The target is holo-[acyl-carrier-protein] synthase from Eggerthellaceae.

Target sequence: MIIGIGTDILEHEQLAALDGKWDDAFFRRTFTPAEHAEALASTNPLHYFAGRFCVKESVIKAFNGWAETAQMKDIETLSDPTGEPRVYMRGALEGVLPDDTHVHVSISHDKHFSVAFVVGERP

Starting nanobody, numbered sequentially along the chain: QVQLQESGGGLVQAGGSLRLSCAVSGSIFKILIPDWYRQAPGKQRELVASLGSFGSTEYADSVKGRFTITRDNAKNTVYLQMNSLKPEDTAVYYCHAYIFDEDVGGPLRAYWGQGTQVTVSS

Folding the sequences together gives this model.
């Protein structure tokens, strides 16, 4: 049973004024240290951050109304050893969704845009 | 073209209350991470209160329980309710936010207000 769906798209140019300013409060307050480390290890940190921002927005849209105290950095997306993105609910989001909830994420991008898609489901 | 304008500052006796307002004007698409900062004479600017994307709040330890940040989306206005004011709260208070301006696809930029003086007398 699908309990939530969210998507978000971001043009990379929208973040251009902050490109290279990785210590800016926007990045520091939006992304976890682990997301920061993965972004800086990537070939294009701005595109990496854009994709993870889209995931955070997609999760907010998918589960609107239950995350009243959560912050964007409570939605953490990290790559597994095969490079596949995995979403983790941290901090104020821990235990907020029903225990049998599965959260699926897909990220795509091209030269100009990043897009994310999130589905929450239960048996 | 986007502007942040603070109001509601002034002189108040210790134990009193003030409500600061930050009106966001201009062509805006989305306001992210609205905050209040303050700067006392001879000190560095410090974060006082922050309102996150999910409506979460963060407060400096020195104001926790006394100050409340809120937002009115219909008016594009952010508020700081300041209760039980102390002389130590005397500072210039600044509104700050990250804003996607103009239209869909507009750039994300940081904006600061001009500041409003709050003076708490004993």
């Amino acid at each position: 049973m699908i309990i939530g769906i969210g998507t978000d798209i971001l043009e990379h140019e929208q973040l251009a004024a902050l490109d290279g300013k990785w210590d800016d409060a926007f990045f520091r307050r939006t992304f976890t240290p682990a997301e920061h480390a993965e972004a800086l290890a990537s070939t294009n940190p701005l595109h990496y951050f854009a994709g993870r921002f889209c995931v955070k927005e997609s999760v907010i849209k998918a589960f609107n109304g239950w995350a009243e105290t959560a912050q964007m950095k409570d939605i953490e997306t990290l790559s597994d050893p095969t490079g596949e993105p995995r979403v983790y609910m941290r901090g104020a989001l821990e235990g907020v969704l029903p225990d049998d909830t599965h959260v699926h994420v897909s990220i795509s991008h091209d030269k100009h845009f990043s897009v994310a898609f999130v589905v929450g489901e239960r048996p | 073209q986007v502007q942040l304008q603070e109001s509601g500052g002034g002189l108040v006796q210790a134990g009193g209350s003030l409500r600061l307002s930050c009106a966001v004007s201009g062509s805006i698409f989305k306001i992210l991470i609205p905050d209040w900062y303050r700067q006392a004479p001879g000190k560095q600017r410090e974060l006082v209160a922050s309102l996150g994307s999910f409506g979460s709040t963060e407060y400096a330890d020195s104001v926790k329980g006394r100050f409340t940040i809120t937002r009115d989306n219909a008016k594009n206005t952010v508020y700081l309710q300041m209760n039980s004011l102390k002389p130590e709260d005397t500072a210039v208070y600044y509104c700050h936010a990250y804003i996607f301006d103009e239209d869909v696809g507009g750039p994300l930029r940081a904006y600061w207000g001009q500041g409003t003086q709050v003076t708490v007398s004993s």

Every structure and every effect on binding described here is computed, not measured.

## Lysine at 33

What does I33K do in the nanobody's CDR1? By the model, this mutant is much less likely to bind than the starting design, our first reference. I33 rests against the target's F26, whereas with lysine no reliable complex emerges. A charge probably sits poorly beside that aromatic ring and the target's positive R29.

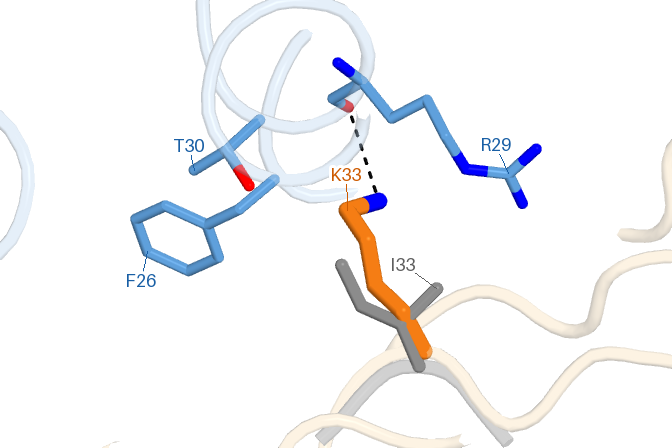
I33K beside the target's F26, R29 and T30, with the old side chain gray, the new one orange and target residues blue. Dashes in these pictures mark polar contacts in a single prediction; some don't hold up in repeat predictions, and the text doesn't count them.

## Positions 56 and 108

How does S56M+L108V fare? The predicted chance of binding falls sharply. In CDR2, S56 hydrogen-bonds to the backbone of the target's A70; in CDR3, L108 covers the target's L15, L18 and F26. Methionine may be too bulky or valine too short, but the mutant has no dependable placement, and we cannot separate the two.

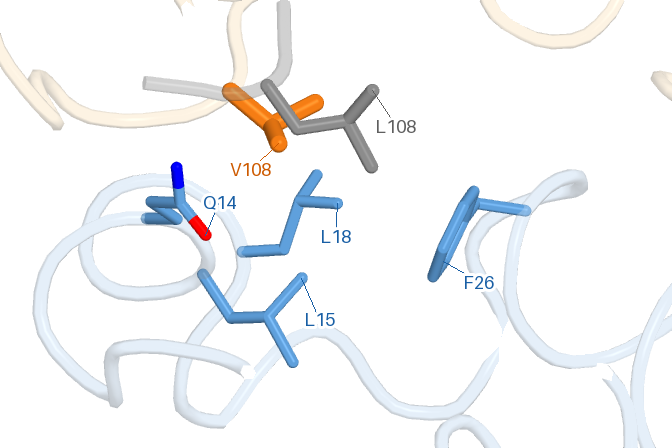
L108V with the target's Q14, L15, L18 and F26.

## Positions 35 and 106

And D35E+G106T, which keeps the charge unchanged? The model finds it less likely to bind. In the reference, D35 forms a salt bridge with the target's R29, and the G106 backbone hydrogen-bonds to the target's Q14. The mutant's placement is uncertain. A longer acid could misalign the bridge, or threonine could strain the loop.

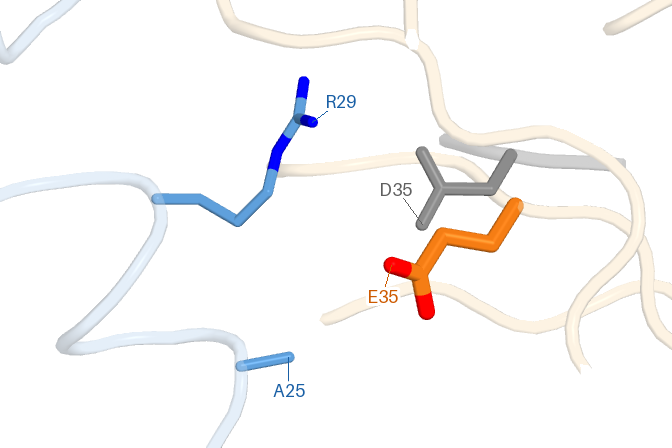
D35E with the target's A25 and R29.

## Tyrosine at 30

What happens with K30Y in CDR1? Binding becomes far less likely in the model. K30 forms a salt bridge with the target's E57, which a neutral tyrosine cannot do, and no convincing complex is predicted. This suggests that the position needs a positive charge.

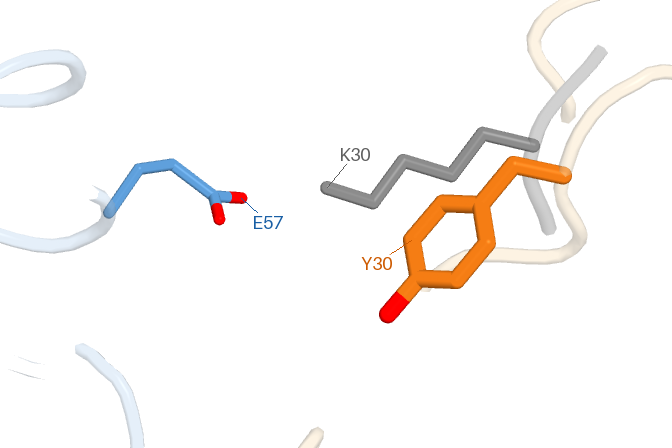
K30Y with the target's E57.

## Positions 54 and 109

Where does F54Y+R109L take us? The mutant is more likely to bind, by the model, and becomes the reference. F54 lies against a largely nonpolar target patch that includes I60 and A70. Y54 keeps those two contacts, touches M72 and adds a hydrogen bond to the target's E57. In CDR3, R109 has no lasting partner, and L109 only grazes the target's A17. The new hydroxyl is a plausible cause, though neither replacement is tested alone.

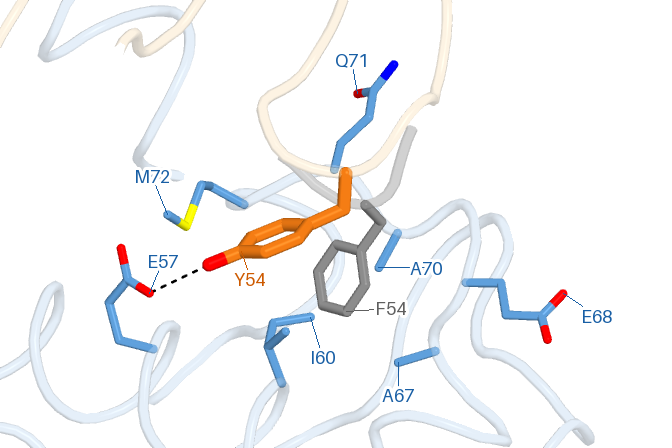
F54Y with target residues including E57, I60, A70 and M72.

## Positions 53, 54 and 106

What about S53W+Y54L+G106H? It is predicted to be about as likely to bind as the reference, which stays. Where S53 only brushes the target's M72, tryptophan spreads over K56, I60, Q71, M72 and I75. L54 gives up the hydrogen bond to the target's E57, while H106 keeps the backbone bond to Q14. Gains and losses may cancel.

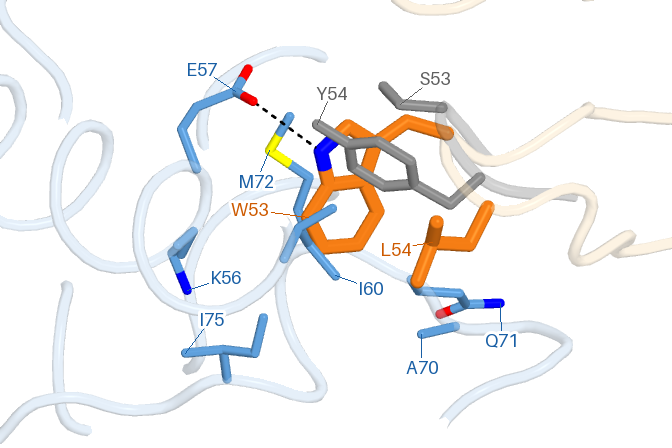
Y54L and S53W with the target's K56, E57, I60, A70, Q71, M72 and I75.

## Asparagine at 57

Does T57N in CDR2 matter? The modelled likelihood of binding hardly moves, so we keep threonine. Neither side chain has a steady partner on the target. The binder's Y54 loses its contacts with the target's E57 and M72 at no evident cost, a caution against leaning on any single predicted bond.

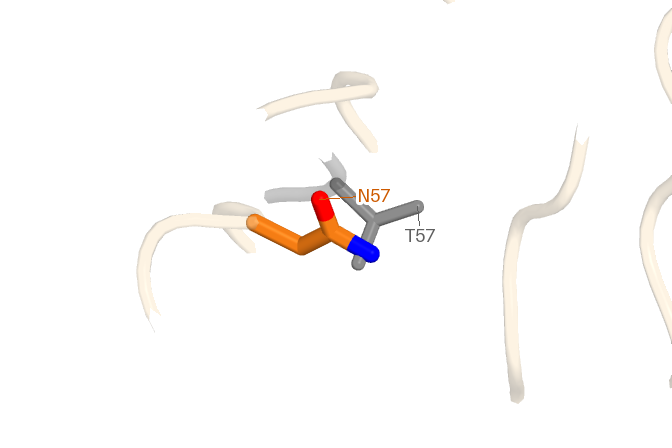
T57N, with no target residue near enough to draw.

## Lysine at 107

What comes of P107K in CDR3? By the model, binding is more likely, and the lysine is carried forward. Proline merely skims the target's Q14, but lysine lies along E13 and forms a salt bridge with it. The binder's neighboring L108 also gains contact with the target's L18. Pairing with an available acid probably explains the gain, perhaps helped by a freer backbone.

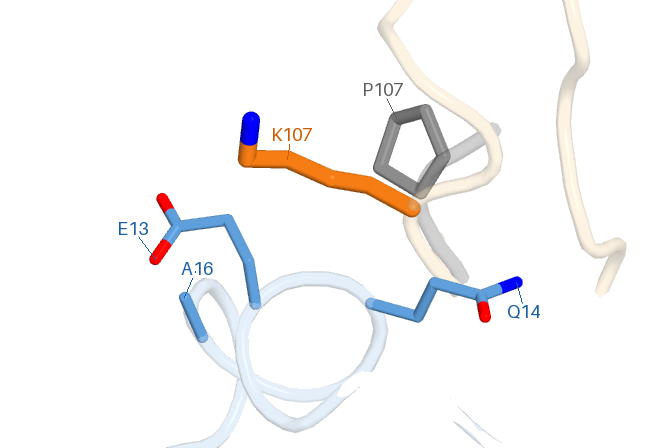
P107K with the target's E13, Q14 and A16.

## Aspartate at 28

How does the model respond to I28D in CDR1? The mutant is about as likely to bind, and the reference stands. Neither residue holds on to the target. The binder's K30 loses its salt bridge to the target's E57, though its charge remains; the contacts do not explain why this costs so little.

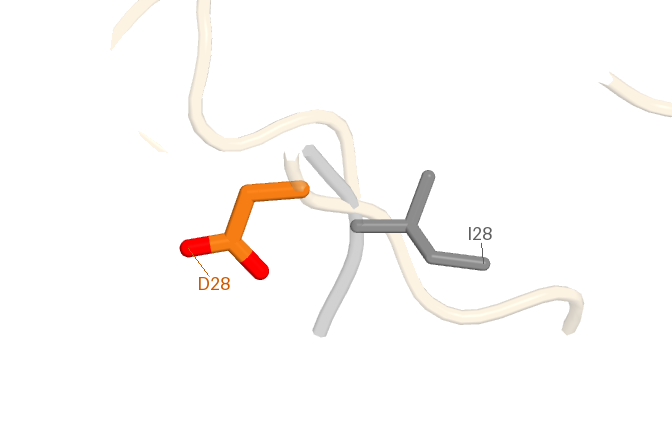
I28D, with no target residue within drawing range.

## Positions 30, 50 and 54

What do we get from K30Y+S50V+Y54L? We get a mutant that the model considers much less likely to bind. Y30 hydrogen-bonds to the target's E57, but the salt bridge is gone. V50 cannot make serine's hydrogen bond to the target's R29, while L54 still touches I60 and A70. Since K30Y does comparable harm alone, the lost charge is the leading suspect.

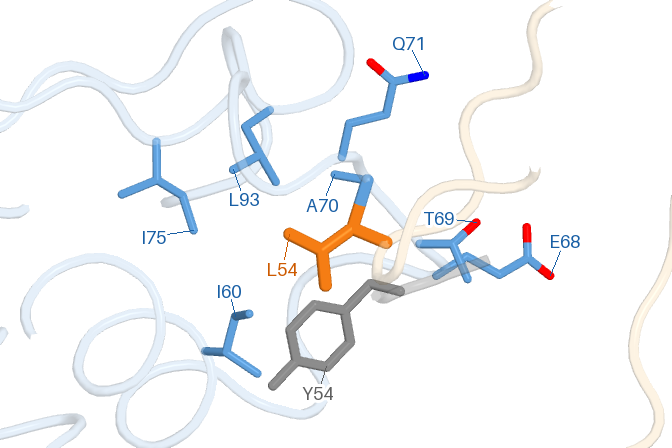
Y54L with target residues including I60, T69 and A70.

## Arginine at 30

What, then, of K30R? The predicted chance of binding is essentially unchanged, and lysine stays for now. Arginine preserves the salt bridge to the target's E57, while contact with the target's F26 passes from the binder's I33 to L32. Either positive side chain appears to serve.

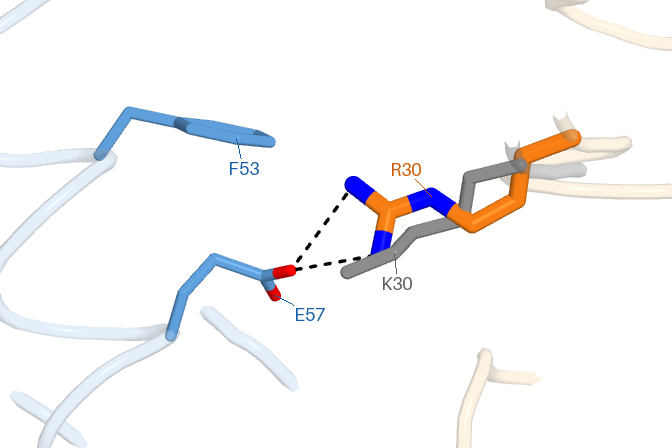
K30R with the target's F53 and E57.

## Positions 51 and 100

How does L51Y+F100S turn out? It is far less likely to bind, by the model, which cannot settle on a placement. In CDR3, F100 nestles against the target's L10, Q14 and F53, a surface that a small polar serine could hardly cover. L51 has no steady target contact, but a larger residue there might disturb CDR2, so either replacement could be responsible.

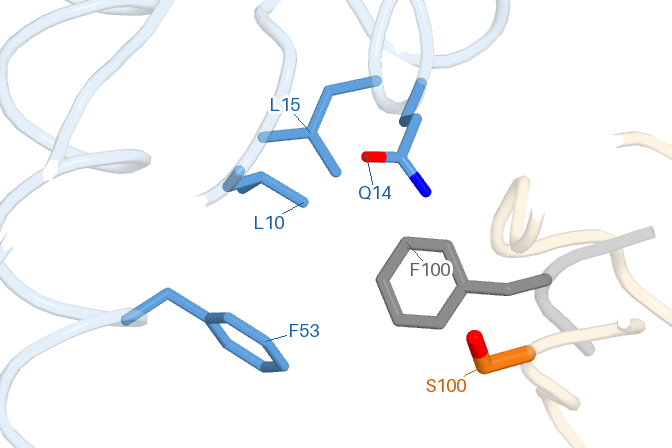
F100S with the target's L10, Q14, L15 and F53.

## Positions 33, 50 and 51

What follows from I33D+S50W+L51W? The modelled prospect of binding drops steeply. In the reference, I33 touches the target's F26 and R29, S50 hydrogen-bonds to R29, and L51 has no lasting partner. No trustworthy complex remains to inspect. The tryptophans may cause crowding, and aspartate, like lysine earlier, may be unsuited to a spot beside F26.

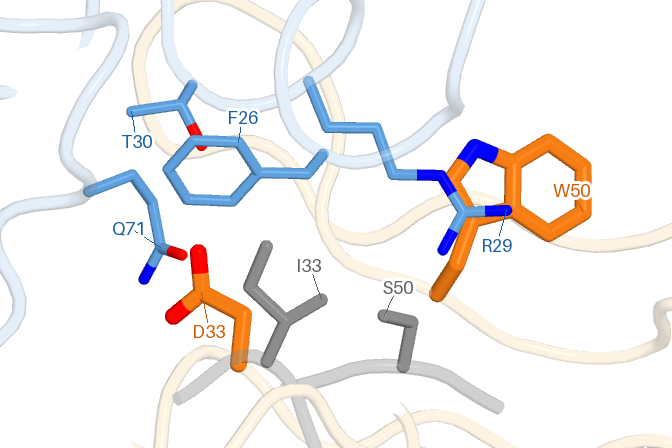
I33D and S50W with the target's F26, R29, T30 and Q71.

## Positions 30, 56 and 103

And if we combine K30R+S56G+D103S? The model rates this mutant more likely to bind, making it the new reference. R30 retains the bridge to the target's E57, and position 103 has no steady contact before or after. G56 sheds serine's packing against the target's A70 and Q71 but bonds to A70 backbone to backbone. Y54 gains a hydrogen bond to the target's K56 backbone, while S50 loses its bond to R29.

Because K30R alone changes little, the gain may come from glycine letting CDR2 settle, or from removing the acid at 103.

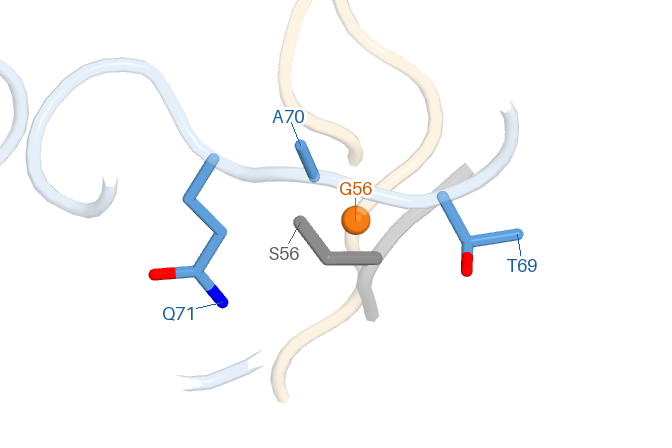
S56G with the target's T69, A70 and Q71.

## Alanine at 34

What is the effect of P34A in CDR1? Binding is more likely by the model, and alanine joins the reference. Neither residue engages the target steadily. S50 regains its bond to the target's R29, while Y98 and F100 lose contact with the target's A25 and Q14, respectively. The contacts give no clear explanation; removing proline may relax the backbone between I33 and D35.

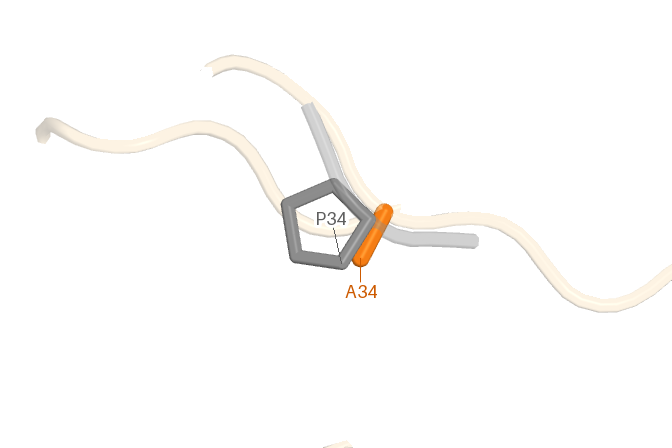
P34A, with no target residue close enough to show.

## Positions 30 and 109

Where does R30F+L109D leave us? With a mutant much less likely to bind, by the model, so the reference is unchanged. F30 loses the salt bridge to the target's E57 and finds no other partner. D109 presses against the target's A17, which leucine only grazes, and Y54 loses several contacts. The result fits a need for positive charge at 30, although the new acid may contribute.

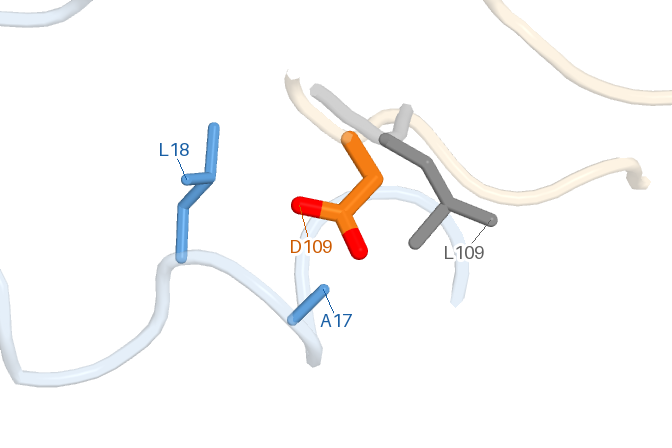
L109D with the target's A17 and L18.

## The design and its target

The best design carries K30R+P34A+F54Y+S56G+D103S+P107K+R109L. By the model, it is far more likely to bind than the start, and its interface is predicted with confidence.

Final sequence: QVQLQESGGGLVQAGGSLRLSCAVSGSIFRILIADWYRQAPGKQRELVASLGSYGGTEYADSVKGRFTITRDNAKNTVYLQMNSLKPEDTAVYYCHAYIFDESVGGKLLAYWGQGTQVTVSS

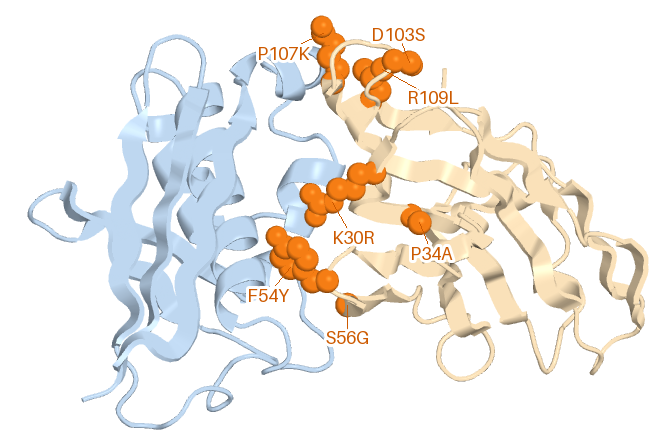
The whole final complex, with the target pale blue, the binder pale orange and side chains that differ from the start as orange spheres.

What does this target want? The predictions favor matched charges: lysine or arginine at binder position 30 for the target's E57, and lysine at 107 for E13. The target's R29 is met by D35, with hydrogen bonds from S50 and the framework's Y37.

They also favor keeping the binder's L32, F100 and L108 against the nonpolar surface formed by the target's L10, L15, L18, F26 and F53. The binder's I33 stays hydrophobic, and Y98 both touches F26 and hydrogen-bonds to the target's D24. Some of these positions are never varied, or only in combination, so their exact needs are less certain.

In CDR2, the preferred design has tyrosine at 54, combining hydrogen bonds with packing around the target's I60 and M72, and glycine at 56 beside A70. At 34, away from direct contact, alanine is favored over proline.

The predictions argue most clearly against an aromatic residue at 30 or lysine at 33. More tentatively, they disfavor an acid at 33 or 109, a longer acid at 35, bulk at 50, 51 or 56, and smaller side chains at 100 or 108.